# Side-chain substitutions in a minibinder against GlpE

A tyrosine in a loop near the C-terminus stands out on the surface examined here, its aromatic ring set among many charged and small residues. It belongs to the target, the bacterial thiosulfate sulfurtransferase GlpE.

Target sequence: MAPKHGERFVELCDSVRGQIRECTVADVHAKLEQGQEILLFDVREDHEWEKGHIPQSQHLGKGIIERDIEEKVPDPEAEVYLYCGGGYRSALAAENLQKMGYRNVISMDGGFRGWKEAGYAVET

The starting binder was a 70-residue minibinder of two helices joined by a loop.

Starting sequence: SIEMLRRMIEMHGQMARELIEEKRELRKELEAAGQKDEEIKRRIEEIRRRIRMLARMIARLYRMLARAMQ

The predicted pose of the binder on its target:
Amino acid sequence: MAPKHGERFVELCDSVRGQIRECTVADVHAKLEQGQEILLFDVREDHEWEKGHIPQSQHLGKGIIERDIEEKVPDPEAEVYLYCGGGYRSALAAENLQKMGYRNVISMDGGFRGWKEAGYAVET
Amino acid sequence: SIEMLRRMIEMHGQMARELIEEKRELRKELEAAGQKDEEIKRRIEEIRRRIRMLARMIARLYRMLARAMQ
């Protein structure tokens, strides 16, 4: 069951979604199944990450990603995938990374909830 | 067959990518309408539902492919 989000938060996220790039959970899954190495960051909180996350993803929480992304991804042309629980927090993070000059940032719509709903593999 | 399963996966993946682009265009239209067009909002949610259905089908197809390749 998807969590109920407040209207103001939803409006904020929706206001940026037309201006960022999004992909499907199936897009990310296909890349992993094909053996591609991708830069995939989980922007959820520590306790969410610890309960389960996408295989081969790295944890970089929404609250610190703008501060720490340059150390982890120094090339602003690198293709970077972000996900959260449902694609809301990651959309906001994607907008901020674009403002910082990252030109190839993609938010995975549907998030970890969509990933689990599709029956894709989970790592703990 | 393995070839048929790979083609089905590609077809469903392409359908999902096309829906993502349609959703992006609708969100631009919704923003231009000041977030006040309920018909556009309903269309976006319908697209999200269809994308979720495709993701589940693709997962099933990959499981079938893995089994066929054993």

All structures and effects on binding described here come from computation, not experiment. Each design was made from, and compared with, the best sequence up to that point, termed the baseline. The first baseline was the starting binder, which could not be placed on GlpE with confidence.

## K23Q

K23Q likely made the binder looser than the baseline. The substitution replaced a positively charged lysine in the binder's first helix with a neutral amide. Neither sequence had a reliable pose, so the loss could not be traced to a contact.

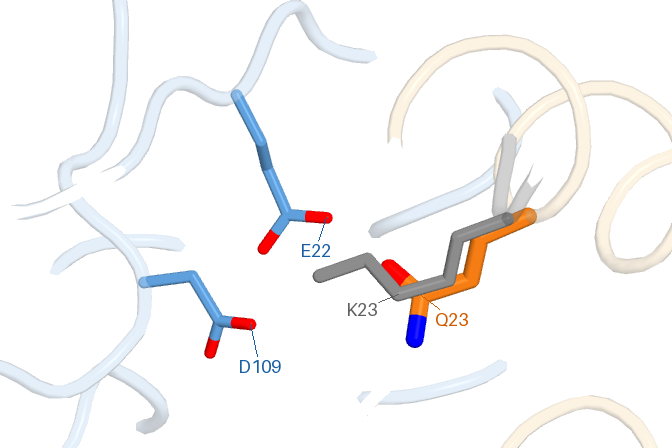
K23Q is shown near target Glu22 and Asp109, with the old side chain in gray, the new one in orange and target residues in blue. These views use one predicted model apiece and draw its polar contacts as dashes; only those that persist from model to model count as bonds in the text.

## R17M

Predicted binding by the R17M variant trailed that of the baseline. Methionine preserved much of the length of this first-helix arginine but could not form a salt bridge. The charge may have mattered, although the pose remained too uncertain to show it.

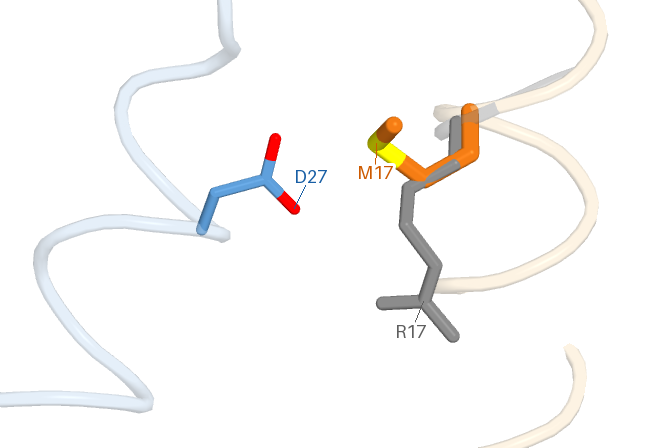
R17M is shown with target Asp27.

## K23H

The K23H variant lost affinity in the model, again without a dependable pose. Histidine is shorter than lysine and mostly uncharged at neutral pH, so, like glutamine, it probably could not stand in for a long cationic side chain.

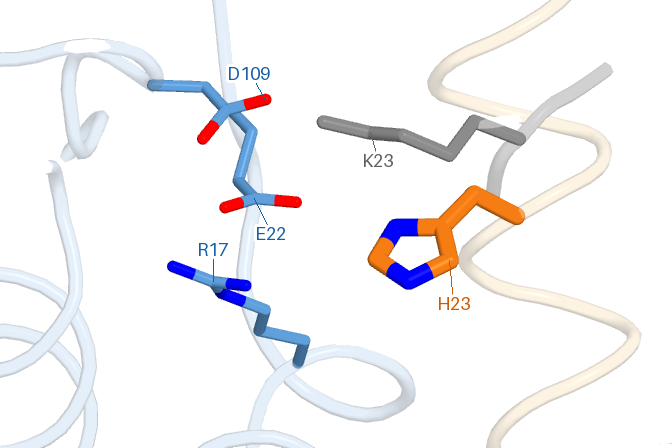
K23H is shown with target Arg17, Glu22 and Asp109.

## I58L

I58L likely left the binder neither tighter nor looser. Exchanging these hydrophobic isomers in the second helix moved a branch point without changing size. The binder's placement stayed unresolved, and Ile58 was retained.

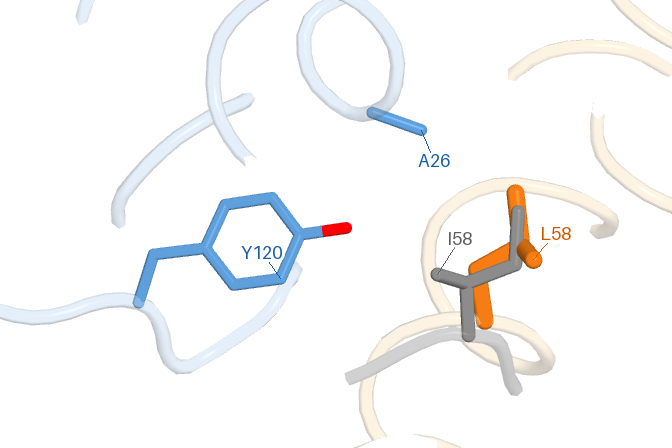
I58L is shown with target Ala26 and Tyr120.

## R27K

Computed binding by the R27K variant fell below that of the baseline. Lysine kept the positive charge at this first-helix position but lacked arginine's flat guanidinium group. Charge alone therefore seemed insufficient, though no trustworthy contacts were available to say why.

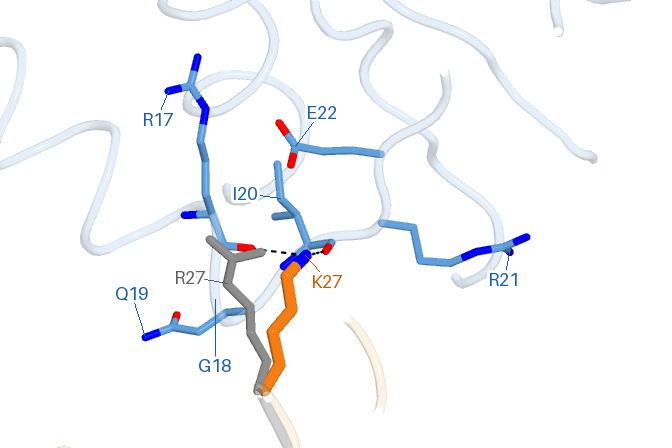
R27K is shown with target residues Arg17 through Glu22, the old binder laid onto the new pose.

## A59I

The A59I variant was predicted to lose affinity. Isoleucine added bulk to the second helix, and its β-branched side chain suits a helix less well than alanine's methyl group. Either could have been responsible, since the pose was still uncertain.

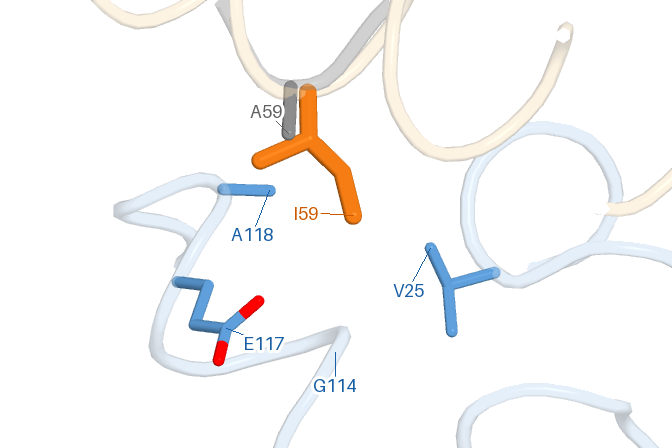
A59I is shown with target Val25, Gly114, Glu117 and Ala118, the old binder laid onto the new pose.

## Y62I

Y62I likely loosened binding relative to the baseline. This second-helix position remained hydrophobic but gave up an aromatic ring and a hydroxyl group. No credible arrangement of the complex emerged to explain the result.

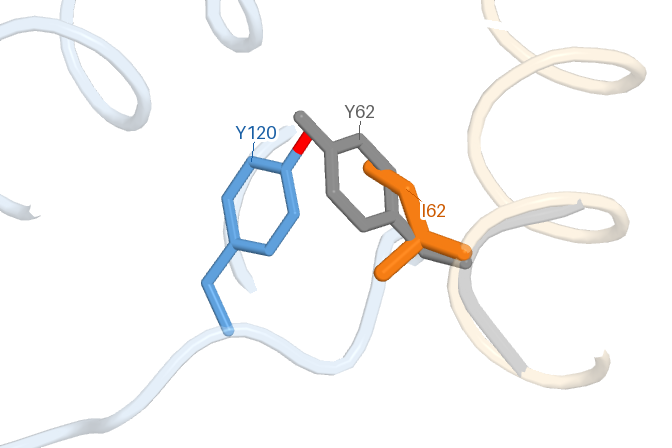
Y62I is shown with target Tyr120, the old binder laid onto the new pose.

## I51F

Modelled binding by the I51F variant was weaker than that of the baseline. Phenylalanine introduced a larger, rigid side chain into the second helix. Without a settled pose, an effect on the interface could not be separated from one on the binder's own packing.

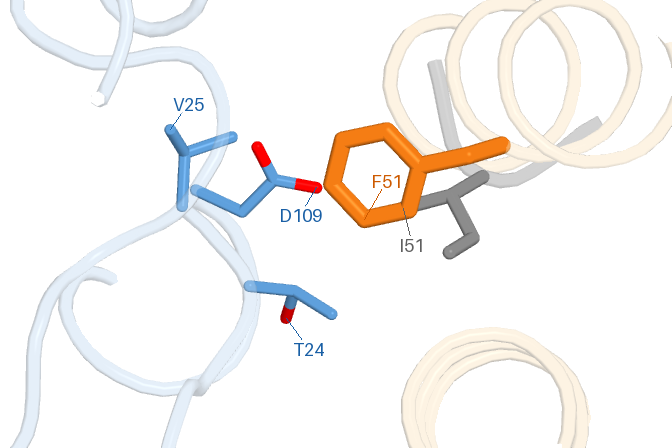
I51F is shown with target Thr24, Val25 and Asp109.

## K23Y

The K23Y variant lost predicted affinity and remained without a reliable placement. A large ring with a hydrogen-bonding hydroxyl did not make up for binder Lys23, again consistent with a preference for positive charge.

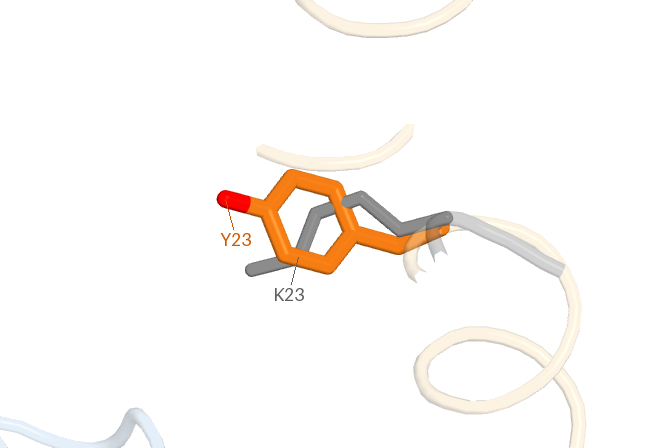
K23Y is shown with the old binder laid onto the new pose and no target residue close enough to be drawn.

## Q35T

Q35T likely made binding neither stronger nor weaker. It shortened a polar side chain in the loop between the binder's helices, leaving the pose as uncertain as before. The baseline kept Gln35.

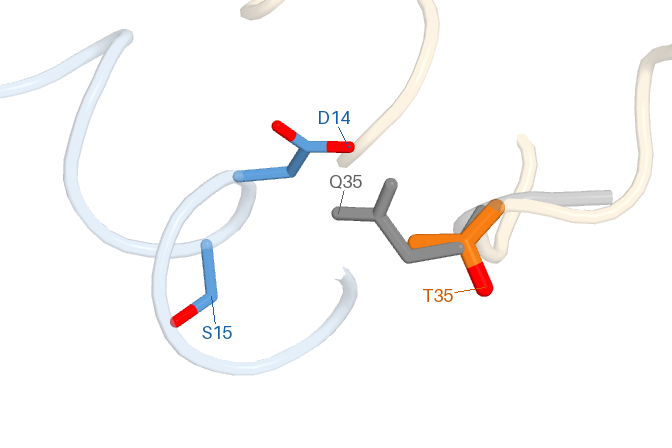
Q35T is shown with target Asp14 and Ser15.

## R56M

Predicted binding by the R56M variant resembled that of the baseline. Although the complex remained poorly defined, the positive charge at this second-helix position appeared dispensable when a long, flexible side chain remained. The substitution was not carried forward.

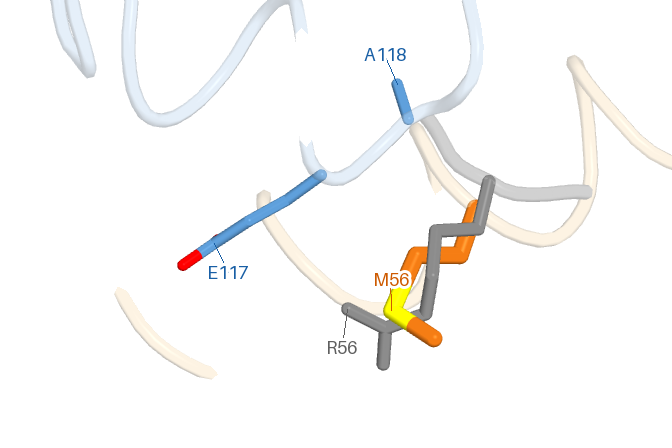
R56M is shown with target Glu117 and Ala118.

## K23F

The K23F variant was computed to lose affinity, and its pose was also unreliable. Glutamine, histidine, tyrosine and phenylalanine differ widely in size and polarity, so the loss of lysine's charge was the simplest inference covering all of them.

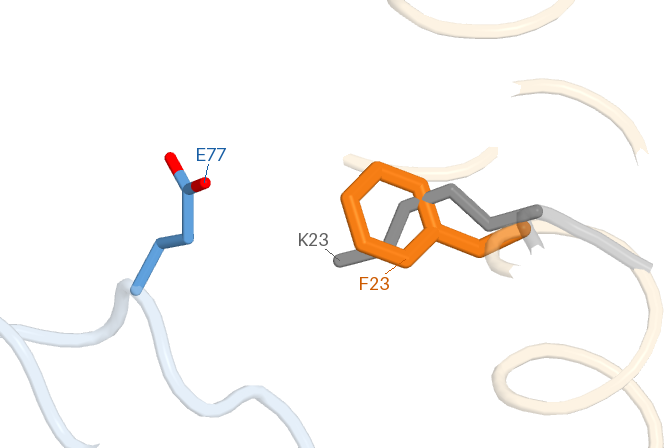
K23F is shown with target Glu77, the old binder laid onto the new pose.

## Y62L

Y62L likely weakened binding relative to the baseline. Leucine suits helices better than isoleucine, yet neither could replace binder Tyr62. This suggested a role for the ring or its hydroxyl, although no firm pose identified a partner.

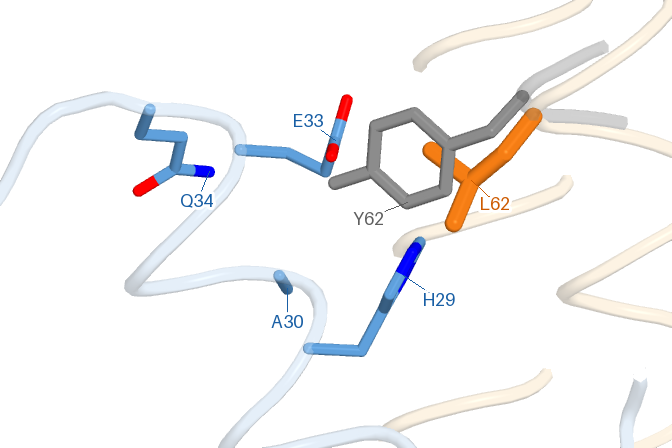
Y62L is shown with target His29, Ala30, Glu33 and Gln34.

## R56N

Modelled binding by the R56N variant lagged behind that of the baseline. Because neutral methionine had been tolerated, lost charge alone was an unlikely cause. Asparagine's short reach or low helix propensity fitted both results better, but the pose was too doubtful to test either idea.

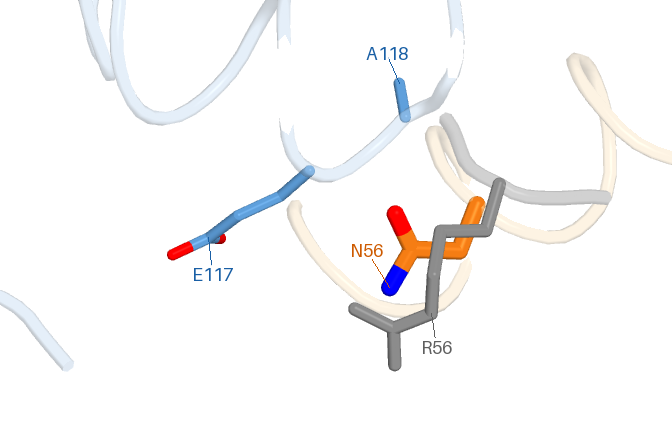
R56N is shown with target Glu117 and Ala118.

## I20L

The I20L variant gained greatly in predicted affinity and became the new baseline. The complex now had a confident pose, with Leu20 of the binder's first helix packed against the target loop residues Glu22, Cys23, Thr24 and Asp109.

Since leucine and isoleucine are the same size, shape was the probable cause. Branching one carbon farther from the backbone may have let leucine settle against these loops while also favoring the helix. There were no reliable Ile20 contacts for comparison.

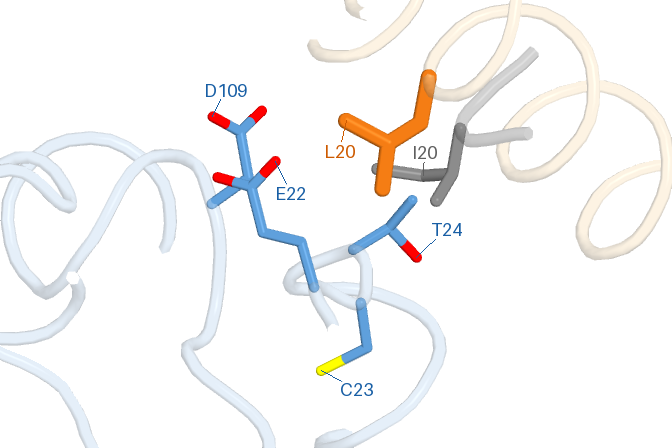
I20L is shown with target Glu22, Cys23, Thr24 and Asp109.

## A55E

A55E likely made the binder tighter than the baseline, and it was carried forward alongside I20L. In the second helix, Ala55 had made a backbone hydrogen bond to target Tyr120. Glu55 instead packed against target Val25 and hydrogen-bonded to the backbone of Val25 and Ala26. These residues begin a target helix, where exposed amide groups are natural partners for a carboxylate, which plausibly explained the gain.

Other contacts shifted as well. Binder Arg24 and Lys28 came to rest against target Gly18, and binder Arg27 against target Asp14. Arg24 lost its salt bridge with target Glu22 and its hydrogen bond to the backbone of target Arg17, while binder Gln35 left target Glu11.

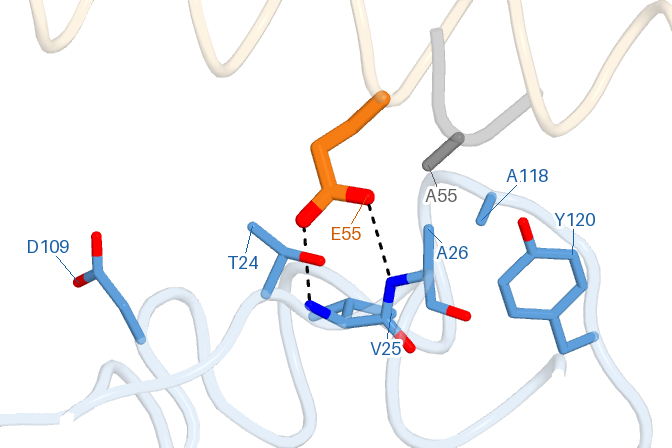
A55E is shown with target Thr24, Val25, Ala26, Asp109, Ala118 and Tyr120.

## Q35F

Computed binding by the Q35F variant was similar to that of the baseline. Gln35 had no persistent target contact, whereas Phe35 lay against target Glu11. Binder Glu55 and Tyr62 gained packing against target Ala26 and Glu33, respectively, but binder Glu31 lost its hydrogen bond to target Gln19. Together with Q35T, this suggested a tolerant loop position, and glutamine was kept.

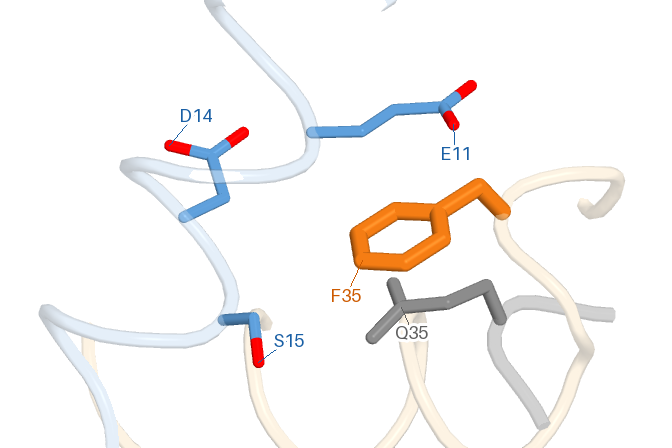
Q35F is shown with target Glu11, Asp14 and Ser15.

## A16V

The A16V variant lost much of its predicted affinity and was discarded. Ala16, in the binder's first helix, had only grazed target Thr24, yet with valine the complex could no longer be modelled confidently. The larger, β-branched side chain may have crowded a close approach or strained the helix. A residue making little contact could thus still need to be small.

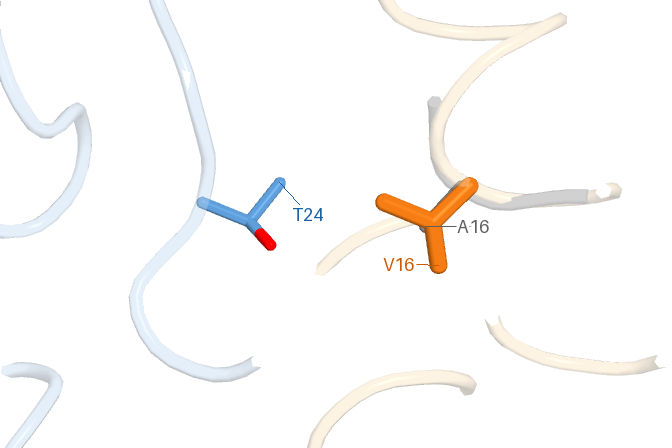
A16V is shown with target Thr24.

## R27Y

R27Y likely tightened binding relative to the baseline and was adopted. Binder Arg27 had packed against target Asp14 and Arg17, forming a salt bridge with the former but bringing its positive charge close to the latter. Tyr27 kept both packing contacts, with neither the salt bridge nor the like-charge pairing.

A flat, neutral ring probably suited this mixed-charge patch better, an interpretation compatible with the earlier result for lysine, which was neither flat nor neutral. Elsewhere, binder Lys23 gained a salt bridge with target Glu22 and binder Glu55 packed against target Thr24, while binder Glu31 lost its hydrogen bond to target Gln19.

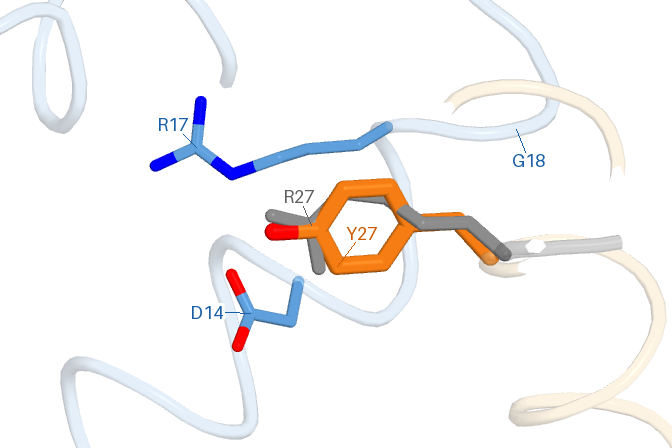
R27Y is shown with target Asp14, Arg17 and Gly18.

## The resulting binder

The best design was I20L + A55E + R27Y, which had a confidently modelled interface and was predicted to bind far better than the starting binder.

Final sequence: SIEMLRRMIEMHGQMARELLEEKRELYKELEAAGQKDEEIKRRIEEIRRRIRMLERMIARLYRMLARAMQ

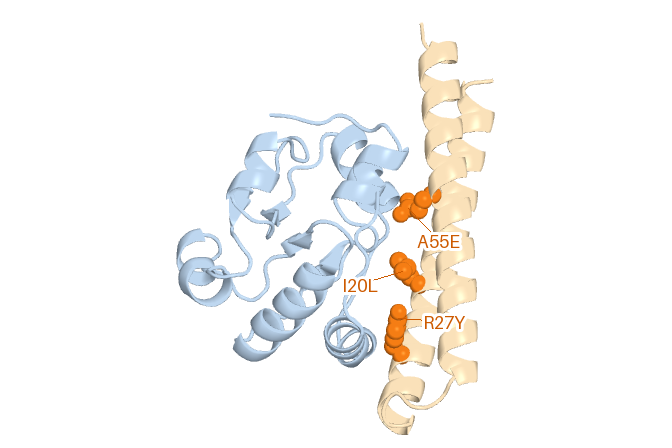
The whole final complex is shown with the target in pale blue, the binder in pale orange and the side chains that differ from the start as orange spheres.

## What GlpE asks of a binder

On the binder's first helix, the predictions favored leucine at position 20 against the target's Glu22–Thr24 loop, a small alanine at position 16, and tyrosine at position 27 over target Asp14 and Arg17. They also favored positive charges facing acidic residues. In the final model, binder Lys23 formed salt bridges with target Glu22 and Asp109, and binder Arg17 with target Asp27, offering a likely reason why neutral replacements had fared worse.

On the second helix, the predictions favored glutamate at position 55, able to reach the backbone of target Val25 and Ala26. Target Tyr120 was contacted by a small residue, binder Ala59, which also touched target Ala118, and an aromatic one, binder Tyr62, which also lay against target His29. Binder Arg56 paired with target Glu117, although methionine had been tolerated in its place. Position 58 accepted leucine, and loop position 35 appeared permissive.

The predictions disfavored β-branched residues at binder positions 16, 20 and 59, neutral residues at 17 and 23, positive charge at 27, phenylalanine at 51, asparagine at 56 and aliphatic replacements at 62. Most of these were tested before the binder had a reliable pose, so the firmest structural guidance concerned positions 16, 20, 27 and 55.